Researcher: The target is an AlpA family phage regulatory protein from Comamonadaceae, possibly just one domain of it, and the binder is an antibody Fv.

The target sequence is MAIVIVKKTAAPTQAVTPSQSKRTTGHAKPLPIDTSALLKPGRLKPGHLMTLFGISHSTLYARRATGLIPPPDLKEYGRPLWFTSTIAPFFGVKE

The starting design is VH: QVQLQESGPGLVAPSQSLSITCTVSGFSLALSGINWVRQPPGKGLEWLGMIYINGDTDYNSALKSRLSISKDNSKSQVFLKMNSLHTDDTARYYCARFPLRNLDYWGQGTTLTVSS VL: DIVLTQSPASLSASVGETVTITCRASGNIGYNLAWYQQKQGKSPQLLVYSASLLADGVPSRFSGSGSGTQYSLKINSLQPEDFGSYYCQHKSYNSITFGGGTKLEIK

A model of the two together, with the target as the first chain:
């Protein structure tokens, strides 16, 4: 049985998820973003990483714990944030 | 759904220039980078260069003086140009999409033969 | 300036066997390593990224491991479709490097 790569149309770098309505409860939800946001300085929330990497909240935290996703650059009111410069090297943006 | 397809001249004489086009569909060049990779017959993979989403480029240092990569986002096309061709440039040329520090989708490749 | 050295350059194995292919980096590359499969006459296909994460649709008999300078791709219970060439790959800030490849042939 051959490896048939790409049964899915979505890739991690272009995690074009449907826009989500505003959310007010529970675990962080996916937030709308695409890789063009990584071209400028900014701060990313867990929901942005979920969308960019194409992963669930639980997968995000598992990968943070193992170092596959870098540690947050800062916390704001106890919530983790990443600079766009920290995440950009994973995508089609020059370091 | 994501697809990349290379097209090029097939056969080129030494000292001439190569121009290969990568046409993409199912994603946007404004949101993904593209790499060029070649493979001489019976040999391994050699990275040539890439173009980032903002149009910046990086090239294989050994080939940098002969390479140029550009794109037209509105046409969904990426262009590879290589000058001063030599018979050692005979290879299959691929374009591939860049996410997560890897190449997740590849075109089928196009063969270039450099011969008199 | 990272050099990736794959070993072995070739190996023969039977269907049902388990094989391991290695990739050594000339310096610490963390988890920044991918594996590709290329069947004869076909384009490379991504198998593993970030050293250990399977690409979508890749069978679980494939697994990647390693960190630092030593990495492995393990194929449990080889199937006929697994024969071909395998390449490791690293991305530095301004370049991509491939290993020299490992050809896996049916015994």
């Amino acid at each position: 049985m051959a490896i048939v790569i790409v049964k899915k149309t979505a890739a991690p770098t272009q995690a074009v998820t449907p826009s989500q309505s505003k959310r007010t409860t529970g675990h962080a939800k996916p937030l709308p973003i695409d890789t063009s946001a990584l071209l400028k300085p900014g701060r990313l929330k867990p929901g942005h990483l979920m969308t960019l990497f194409g992963i669930s909240h639980s997968t995000l935290y598992a990968r943070r714990a193992t170092g596959l996703i870098p540690p947050p650059d800062l916390k704001e009111y106890g919530r983790p944030l990443w600079f766009t410069s920290t995440i950009a090297p994973f995508f089609g943006v020059k370091e | 759904q994501v697809q990349l397809q290379e097209s090029g001249p097939g056969l080129v004489a030494p000292s001439q220039s190569l121009s290969i086009t990568c046409t993409v569909s199912g994603f946007s060049l404004a949101l993904s980078g593209i790499n060029w990779v070649r493979q001489p017959p019976g040999k391994g993979l050699e990275w040539l260069g890439m173009i980032y989403i903002n149009g910046d480029t990086d090239y294989n240092s050994a080939l940098k003086s002969r390479l140029s990569i550009s794109k037209d986002n509105s046409k969904s096309q990426v262009f590879l140009k290589m000058n001063s061709l030599h018979t050692d440039d005979t290879a299959r040329y691929y374009c591939a999409r860049f996410p997560l520090r890897n190449l997740d989708y590849w075109g089928q490749g196009t063969t270039l033969t450099v011969s008199s | 300036d990272i050099v990736l050295t794959q070993s072995p350059a070739s190996l023969s194995a039977s269907v049902g066997e388990t094989v391991t292919i290695t990739c050594r980096a000339s310096g610490n590359i963390g988890y920044n390593l991918a594996w590709y499969q290329q069947k004869q006459g076909k384009s490379p296909q991504l198998l593993v990224y970030s050293a250990s994460l399977l690409a979508d649709g890749v069978p679980s008999r494939f697994s990647g491991s390693g960190s630092g300078t030593q990495y492995s791709l393990k194929i449990n219970s080889l199937q006929p479709e697994d024969f071909g060439s395998y390449y490791c790959q690293h991305k530095s800030y301004n370049s991509i490097t491939f290993g020299g490849g490992t050809k896996l042939e049916i015994k």

How does the antibody sit?

Modeller: Mostly against the target's C-terminal end, with residues numbered sequentially along each chain. Heavy-chain F98, L100 and R101 cover the target's F90 to G92, with L100 also reaching F53. Heavy-chain Y52, I53 and D58 follow G92 to K94, while heavy-chain L31, I53 and N54 meet a patch from D34 to L39. The light chain touches the target's R63, L68 and E95. All structures and binding effects here are model predictions, and experiments might show something different.

Researcher: What does heavy-chain R97->N do?

Modeller: R97, at the base of CDR-H3, has no consistent contact with the target. Even so, predicted binding is greatly reduced, and the model cannot place the variant with confidence. Contacts don't explain this, though arginine here often supports the shape of an antibody's H3 loop.

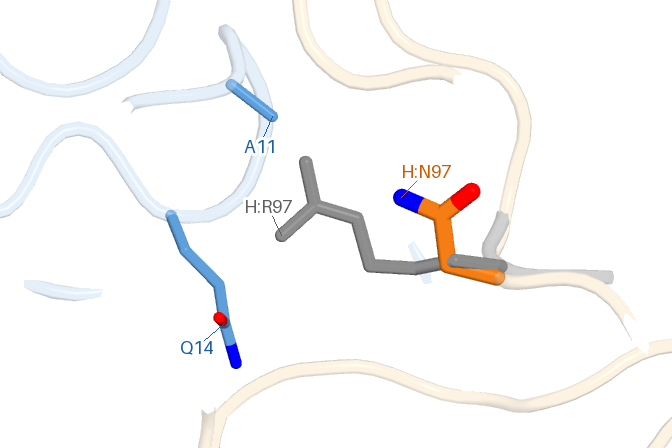
Heavy-chain R97->N is overlaid on the starting pose near the target's A11 and Q14, with the old side chain gray, the new one orange and target residues blue. Dashes in these pictures mark polar contacts in a single prediction; the description keeps to bonds found in a majority of the models.

Researcher: And heavy-chain L100->A, further along that loop?

Modeller: L100 lies against the target's F53, F90 and F91, and its backbone hydrogen-bonds to that of F90. The variant is expected to be a far weaker binder, with no reliable pose. Alanine can still make a backbone bond, so the likely loss is the hydrophobic bulk that fits among three aromatic rings.

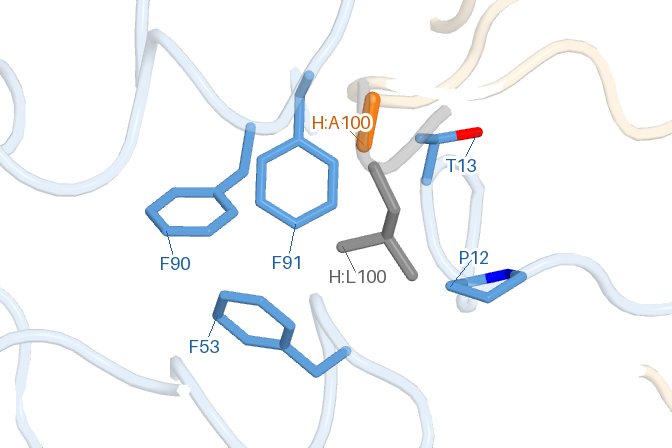
Heavy-chain L100->A is overlaid on the starting pose beside the target's F53, F90 and F91.

Researcher: What about heavy-chain F98->I + light-chain Y31->W?

Modeller: F98 rests on the target's F91 and G92, and Y31, in CDR-L1, on L68. The pair is computed to be strongly unfavorable, and no convincing complex emerges. Isoleucine lacks a flat ring and tryptophan needs more room, so either could spoil the fit, but their effects can't be separated.

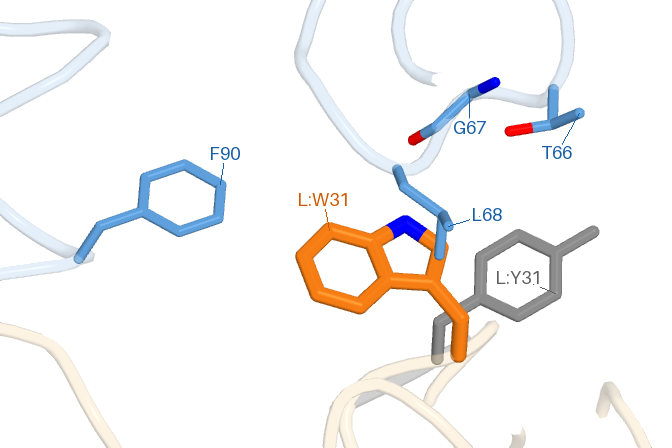
Light-chain Y31->W is overlaid on the starting pose near the target's T66, G67 and L68.

Researcher: How does light-chain D56->L fare?

Modeller: This CDR-L2 aspartate makes no lasting contact with the target, and predicted binding is essentially unchanged. The pose moves, but leucine finds no stable partner either, which suggests a peripheral position. The starting design remains the current lead.

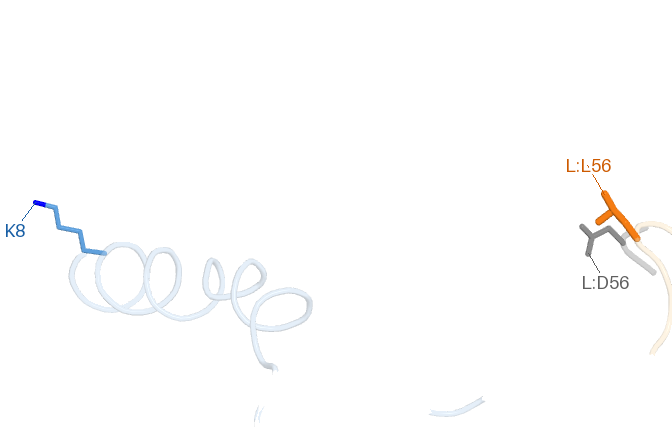
Light-chain D56->L is shown with the target's K8.

Researcher: Suppose heavy-chain I53->P goes into CDR-H2.

Modeller: I53 touches the target's T35, L39, G92 and V93, and forms a backbone hydrogen bond with G92. Proline is predicted to be very harmful, leaving the binding mode uncertain. It has no amide hydrogen to donate and restricts the backbone, so it probably disrupts both the pairing with G92 and the hydrophobic fit.

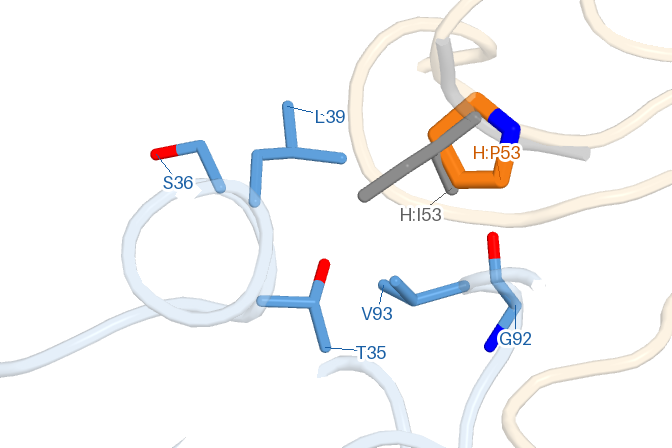
Heavy-chain I53->P is overlaid on the starting pose among the target's T35, L39, G92 and V93.

Researcher: And its neighbor, with heavy-chain Y52->E?

Modeller: The tyrosine lies along the target's G92, V93 and K94. Predicted binding is sharply reduced, and the model settles on no trustworthy arrangement. Glutamate might seem a match for K94, but this stretch apparently needs the broad surface of a ring more than another negative charge.

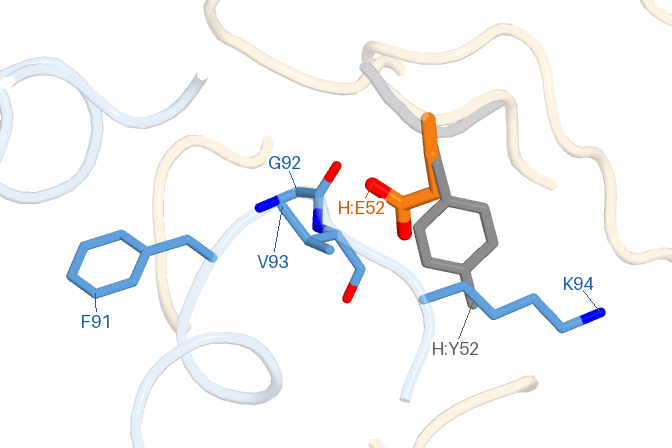
Heavy-chain Y52->E is overlaid on the starting pose alongside the target's G92, V93 and K94.

Researcher: What happens with heavy-chain F98->N alone?

Modeller: This replaces the ring that covers the target's F91 and G92, and a much weaker binder is expected. Again the complex can't be modelled confidently. A small polar amide is probably a poor cover for that nonpolar surface. Both variants lacking F98 point toward keeping the ring, although only this one isolates the position.

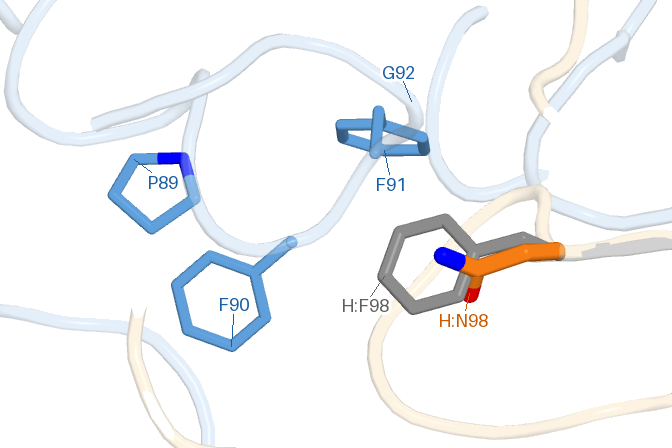
Heavy-chain F98->N is overlaid on the starting pose by the target's F90, F91 and G92.

Researcher: What does light-chain Y93->K do in CDR-L3?

Modeller: Y93 leans on E95, the target's terminal residue. Predicted binding is greatly improved, and this variant becomes the current lead. Lysine also lies against E95, while the pose shifts and heavy-chain I53 loses touch with T35. A positive charge plausibly suits the acidic chain end, though no salt bridge is modelled, so the contacts only partly explain so large a gain.

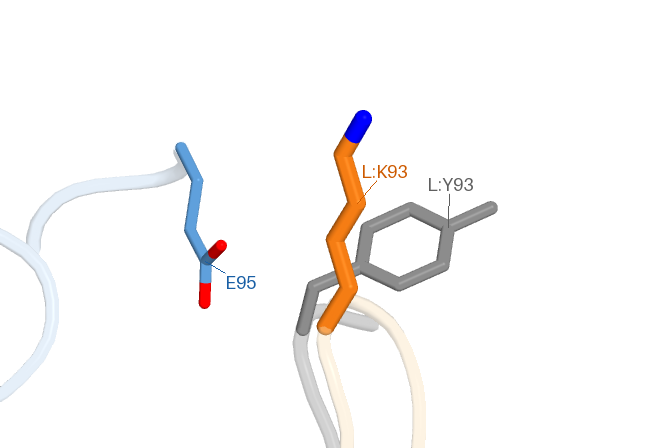
Light-chain Y93->K is shown next to the target's E95.

Researcher: With K93 in place, how about light-chain S52->V?

Modeller: This CDR-L2 serine only grazes the target's L68. The mutation is predicted to be helpful, and it joins K93 in the current lead. With some movement of the pose, valine sits properly against L68. Its methyl groups likely offer the leucine a better hydrophobic partner than a hydroxyl does.

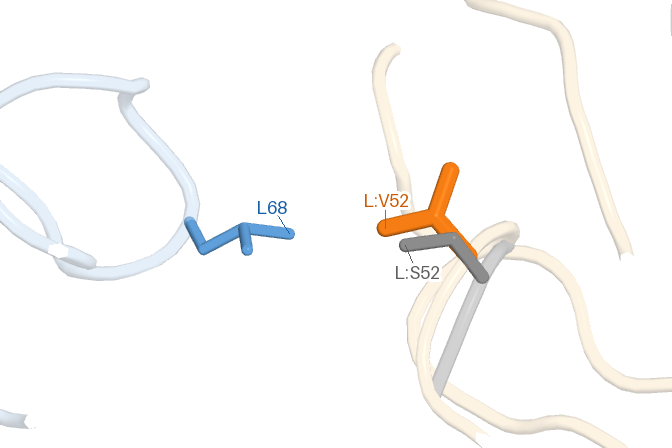
Light-chain S52->V is shown beside the target's L68.

Researcher: And light-chain Y31->S + K93->S?

Modeller: In the current lead, Y31 covers the target's G67 and L68 and hydrogen-bonds to the backbone of T66, while K93 meets E95. Together the mutations are computed to be highly unfavorable. The pose changes and S31 has no regular target contact, while S93 still touches E95 but carries no charge. The missing ring, the missing charge or both could be responsible.

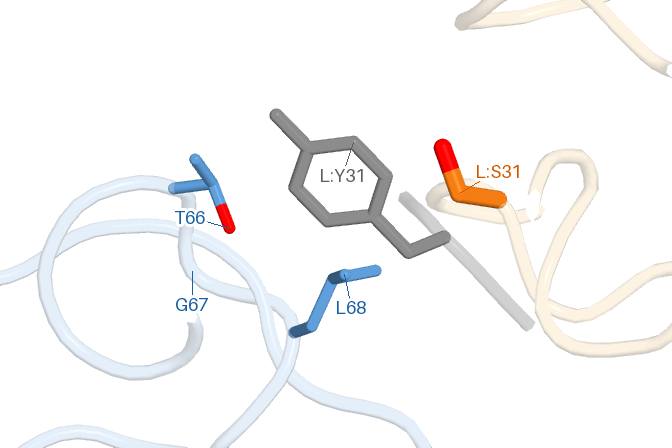
Light-chain Y31->S is shown with the target's T66, G67 and L68.

Researcher: Over in CDR-H1, what comes of heavy-chain L31->F?

Modeller: L31 nestles against the target's D34 and S36, with a hydrogen bond from its backbone to T35. The variant is expected to be a weaker binder. Phenylalanine keeps all these contacts, but the antibody shifts and heavy-chain L100 no longer presses on F90. Perhaps the larger ring is accommodated at a cost to the fit elsewhere.

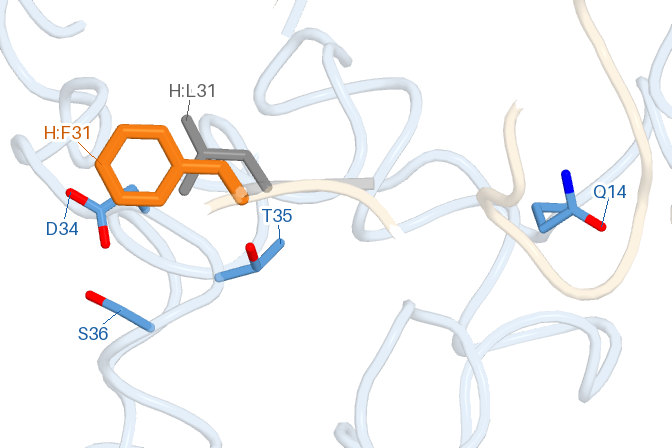
Heavy-chain L31->F is shown near the target's D34, T35 and S36.

Researcher: What about light-chain Y31->F?

Modeller: That removes just the hydroxyl from the tyrosine that bonds to the target's T66 backbone and covers G67 and L68. It is predicted to be harmless, with no clear gain, so the current lead keeps tyrosine. Phenylalanine loses the hydrogen bond but stays on G67 and L68, suggesting that the ring supplies most of what this position contributes.

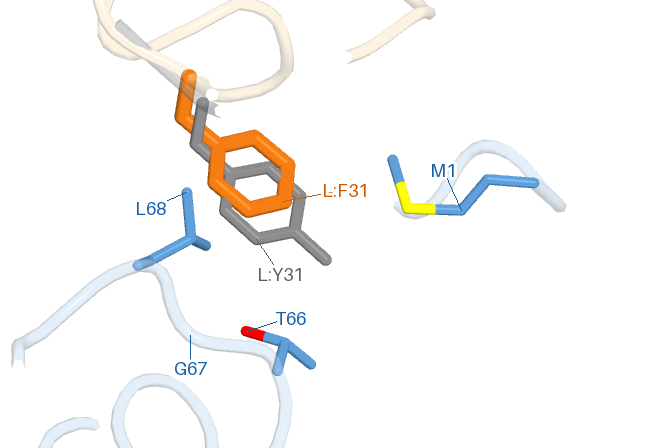
Light-chain Y31->F is shown against the target's T66, G67 and L68.

Researcher: How does heavy-chain R97->Y + D104->E turn out?

Modeller: These residues flank CDR-H3. In the current lead, R97 just brushes the target's A10 and A11, and D104 its K8. Predicted binding is severely reduced. Neither replacement holds a target contact, and in the altered pose heavy-chain F98 leaves F91 and G92, while heavy-chain N54 leaves L39. Light-chain Y49 gains a hydrogen bond to R63, evidently too little to compensate. Arginine and aspartate at these sites often pair to brace the loop, which would fit the R97->N result too, but neither mutation can be singled out here.

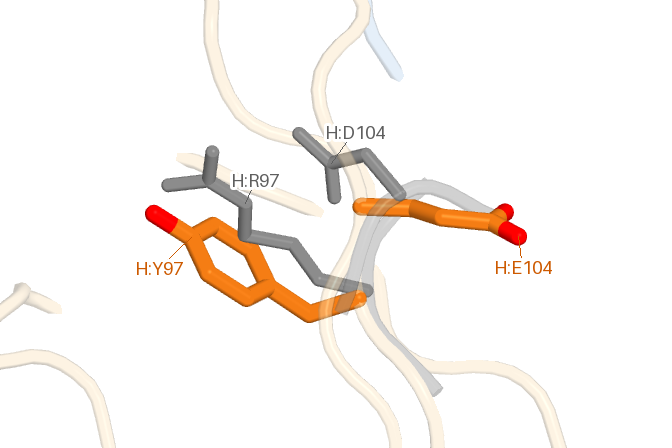
Heavy-chain R97->Y + D104->E is shown with the earlier binder laid onto the new pose and no target residue close enough to draw.

Researcher: What if the mutation is heavy-chain L31->G?

Modeller: This takes away the side chain that contacts the target's D34 and S36, and it is computed to be unfavorable. The backbone bond to T35 survives a shift in pose, but the other two contacts disappear. Taken with the phenylalanine result, this suggests the site prefers a medium-sized side chain.

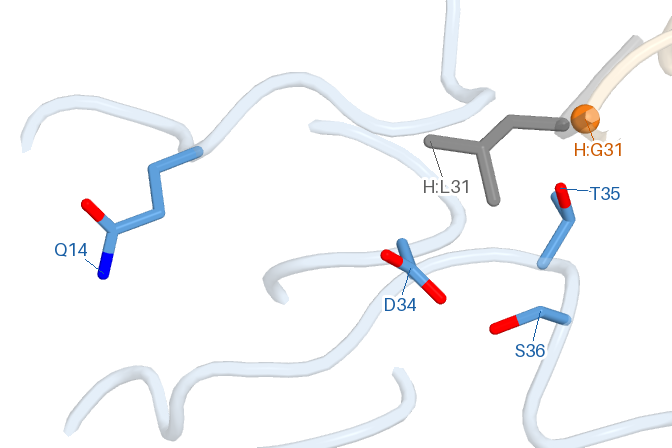
Heavy-chain L31->G is shown by the target's D34, T35 and S36.

Researcher: And light-chain D56->E?

Modeller: In the current lead, D56 lies against the target's K8. Predicted binding is about unchanged, so the mutation isn't carried forward. The pose shifts, and glutamate makes only a glancing contact with V6. Since leucine was also tolerated, this position seems to matter little.

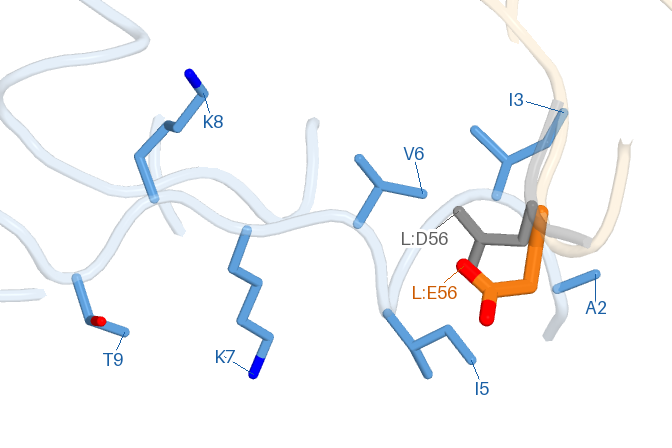
Light-chain D56->E is shown near the target's N-terminal stretch, including V6 and K8.

Researcher: What is the effect of heavy-chain D58->P?

Modeller: D58, in CDR-H2, forms a salt bridge with the target's K94. Proline here is predicted to be harmful. It only skims E95, and the interface rearranges: heavy-chain Y52 reaches E95, heavy-chain I53 and N54 gain backbone hydrogen bonds with V93, and light-chain K93 loses E95. The new contacts apparently don't make up for separating two pairs of opposite charges.

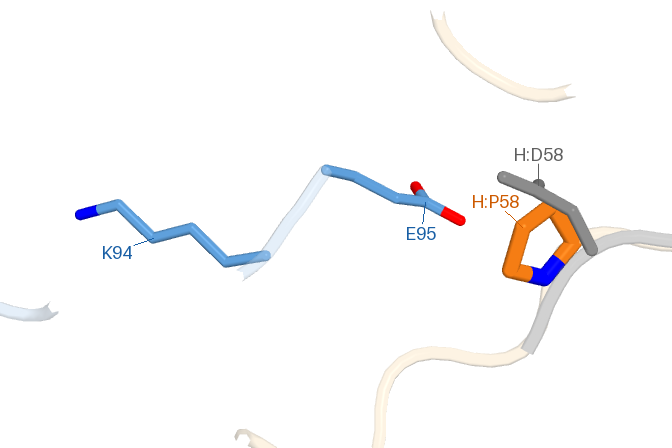
Heavy-chain D58->P is shown with the target's K94 and E95.

Researcher: How about heavy-chain N54->A + P99->H?

Modeller: N54 rests on the target's L39, and P99, in CDR-H3, hardly touches F90. This variant is expected to be a stronger binder and becomes the current lead. The pose adjusts, with A54 making only faint contact with L39 and H99 settling against P12 and F91. The histidine ring may add useful packing beside the aromatic cluster, but the gain belongs to the pair, since neither mutation appears alone.

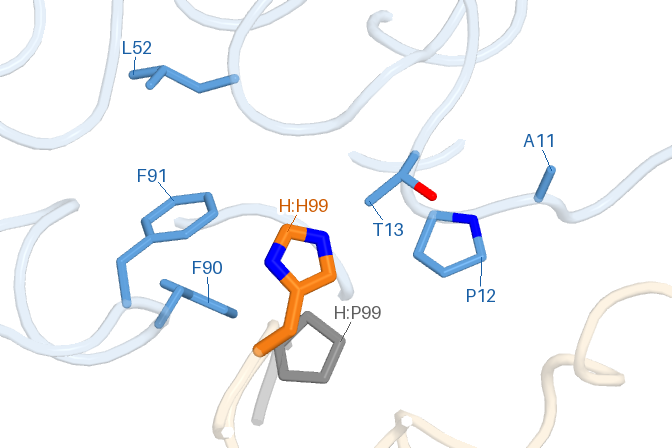
Heavy-chain P99->H is shown among the target's P12, F90 and F91.

Researcher: Which design comes out best overall?

Modeller: That one, carrying heavy-chain N54->A + P99->H and light-chain S52->V + Y93->K. Its predicted binding is greatly improved over the start, and its interface is modelled with confidence.

Its sequence is VH: QVQLQESGPGLVAPSQSLSITCTVSGFSLALSGINWVRQPPGKGLEWLGMIYIAGDTDYNSALKSRLSISKDNSKSQVFLKMNSLHTDDTARYYCARFHLRNLDYWGQGTTLTVSS VL: DIVLTQSPASLSASVGETVTITCRASGNIGYNLAWYQQKQGKSPQLLVYSAVLLADGVPSRFSGSGSGTQYSLKINSLQPEDFGSYYCQHKSKNSITFGGGTKLEIK

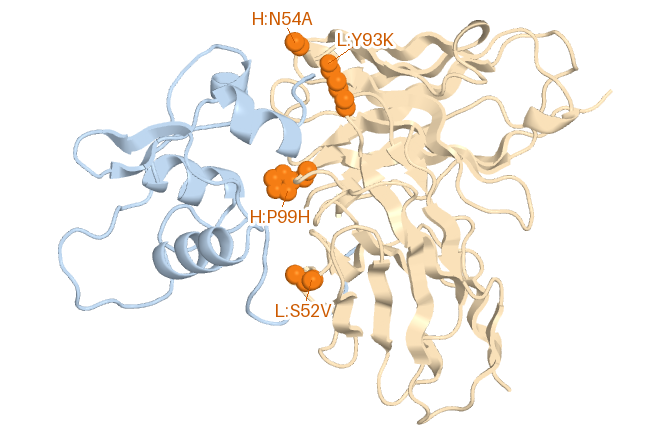
The whole final complex is shown with the target pale blue, the binder pale orange and the side chains that differ from the start as orange spheres.

Researcher: So what does this target want from a binder?

Modeller: The predictions favor hydrophobic cover for the target's F53 and F90 to V93. That means aromatic rings at heavy-chain 52 and 98, leucine at 100 and isoleucine at 53, with backbone hydrogen bonds to F90 and G92. Histidine at heavy-chain 99 is favored together with alanine at 54.

Around that core, they favor complementary charges at the target's tail, with heavy-chain D58 for K94 and light-chain K93 for E95. The target's L68 suits valine at light-chain 52 and tyrosine or phenylalanine at light-chain 31, while the D34 to S36 patch prefers leucine at heavy-chain 31 to glycine or phenylalanine. Light-chain 56 appears tolerant.

The predictions argue against small or polar replacements for the core hydrophobic residues, against proline at heavy-chain 53 or 58, and against disturbing heavy-chain R97 at the base of CDR-H3, even though it has little contact with the target.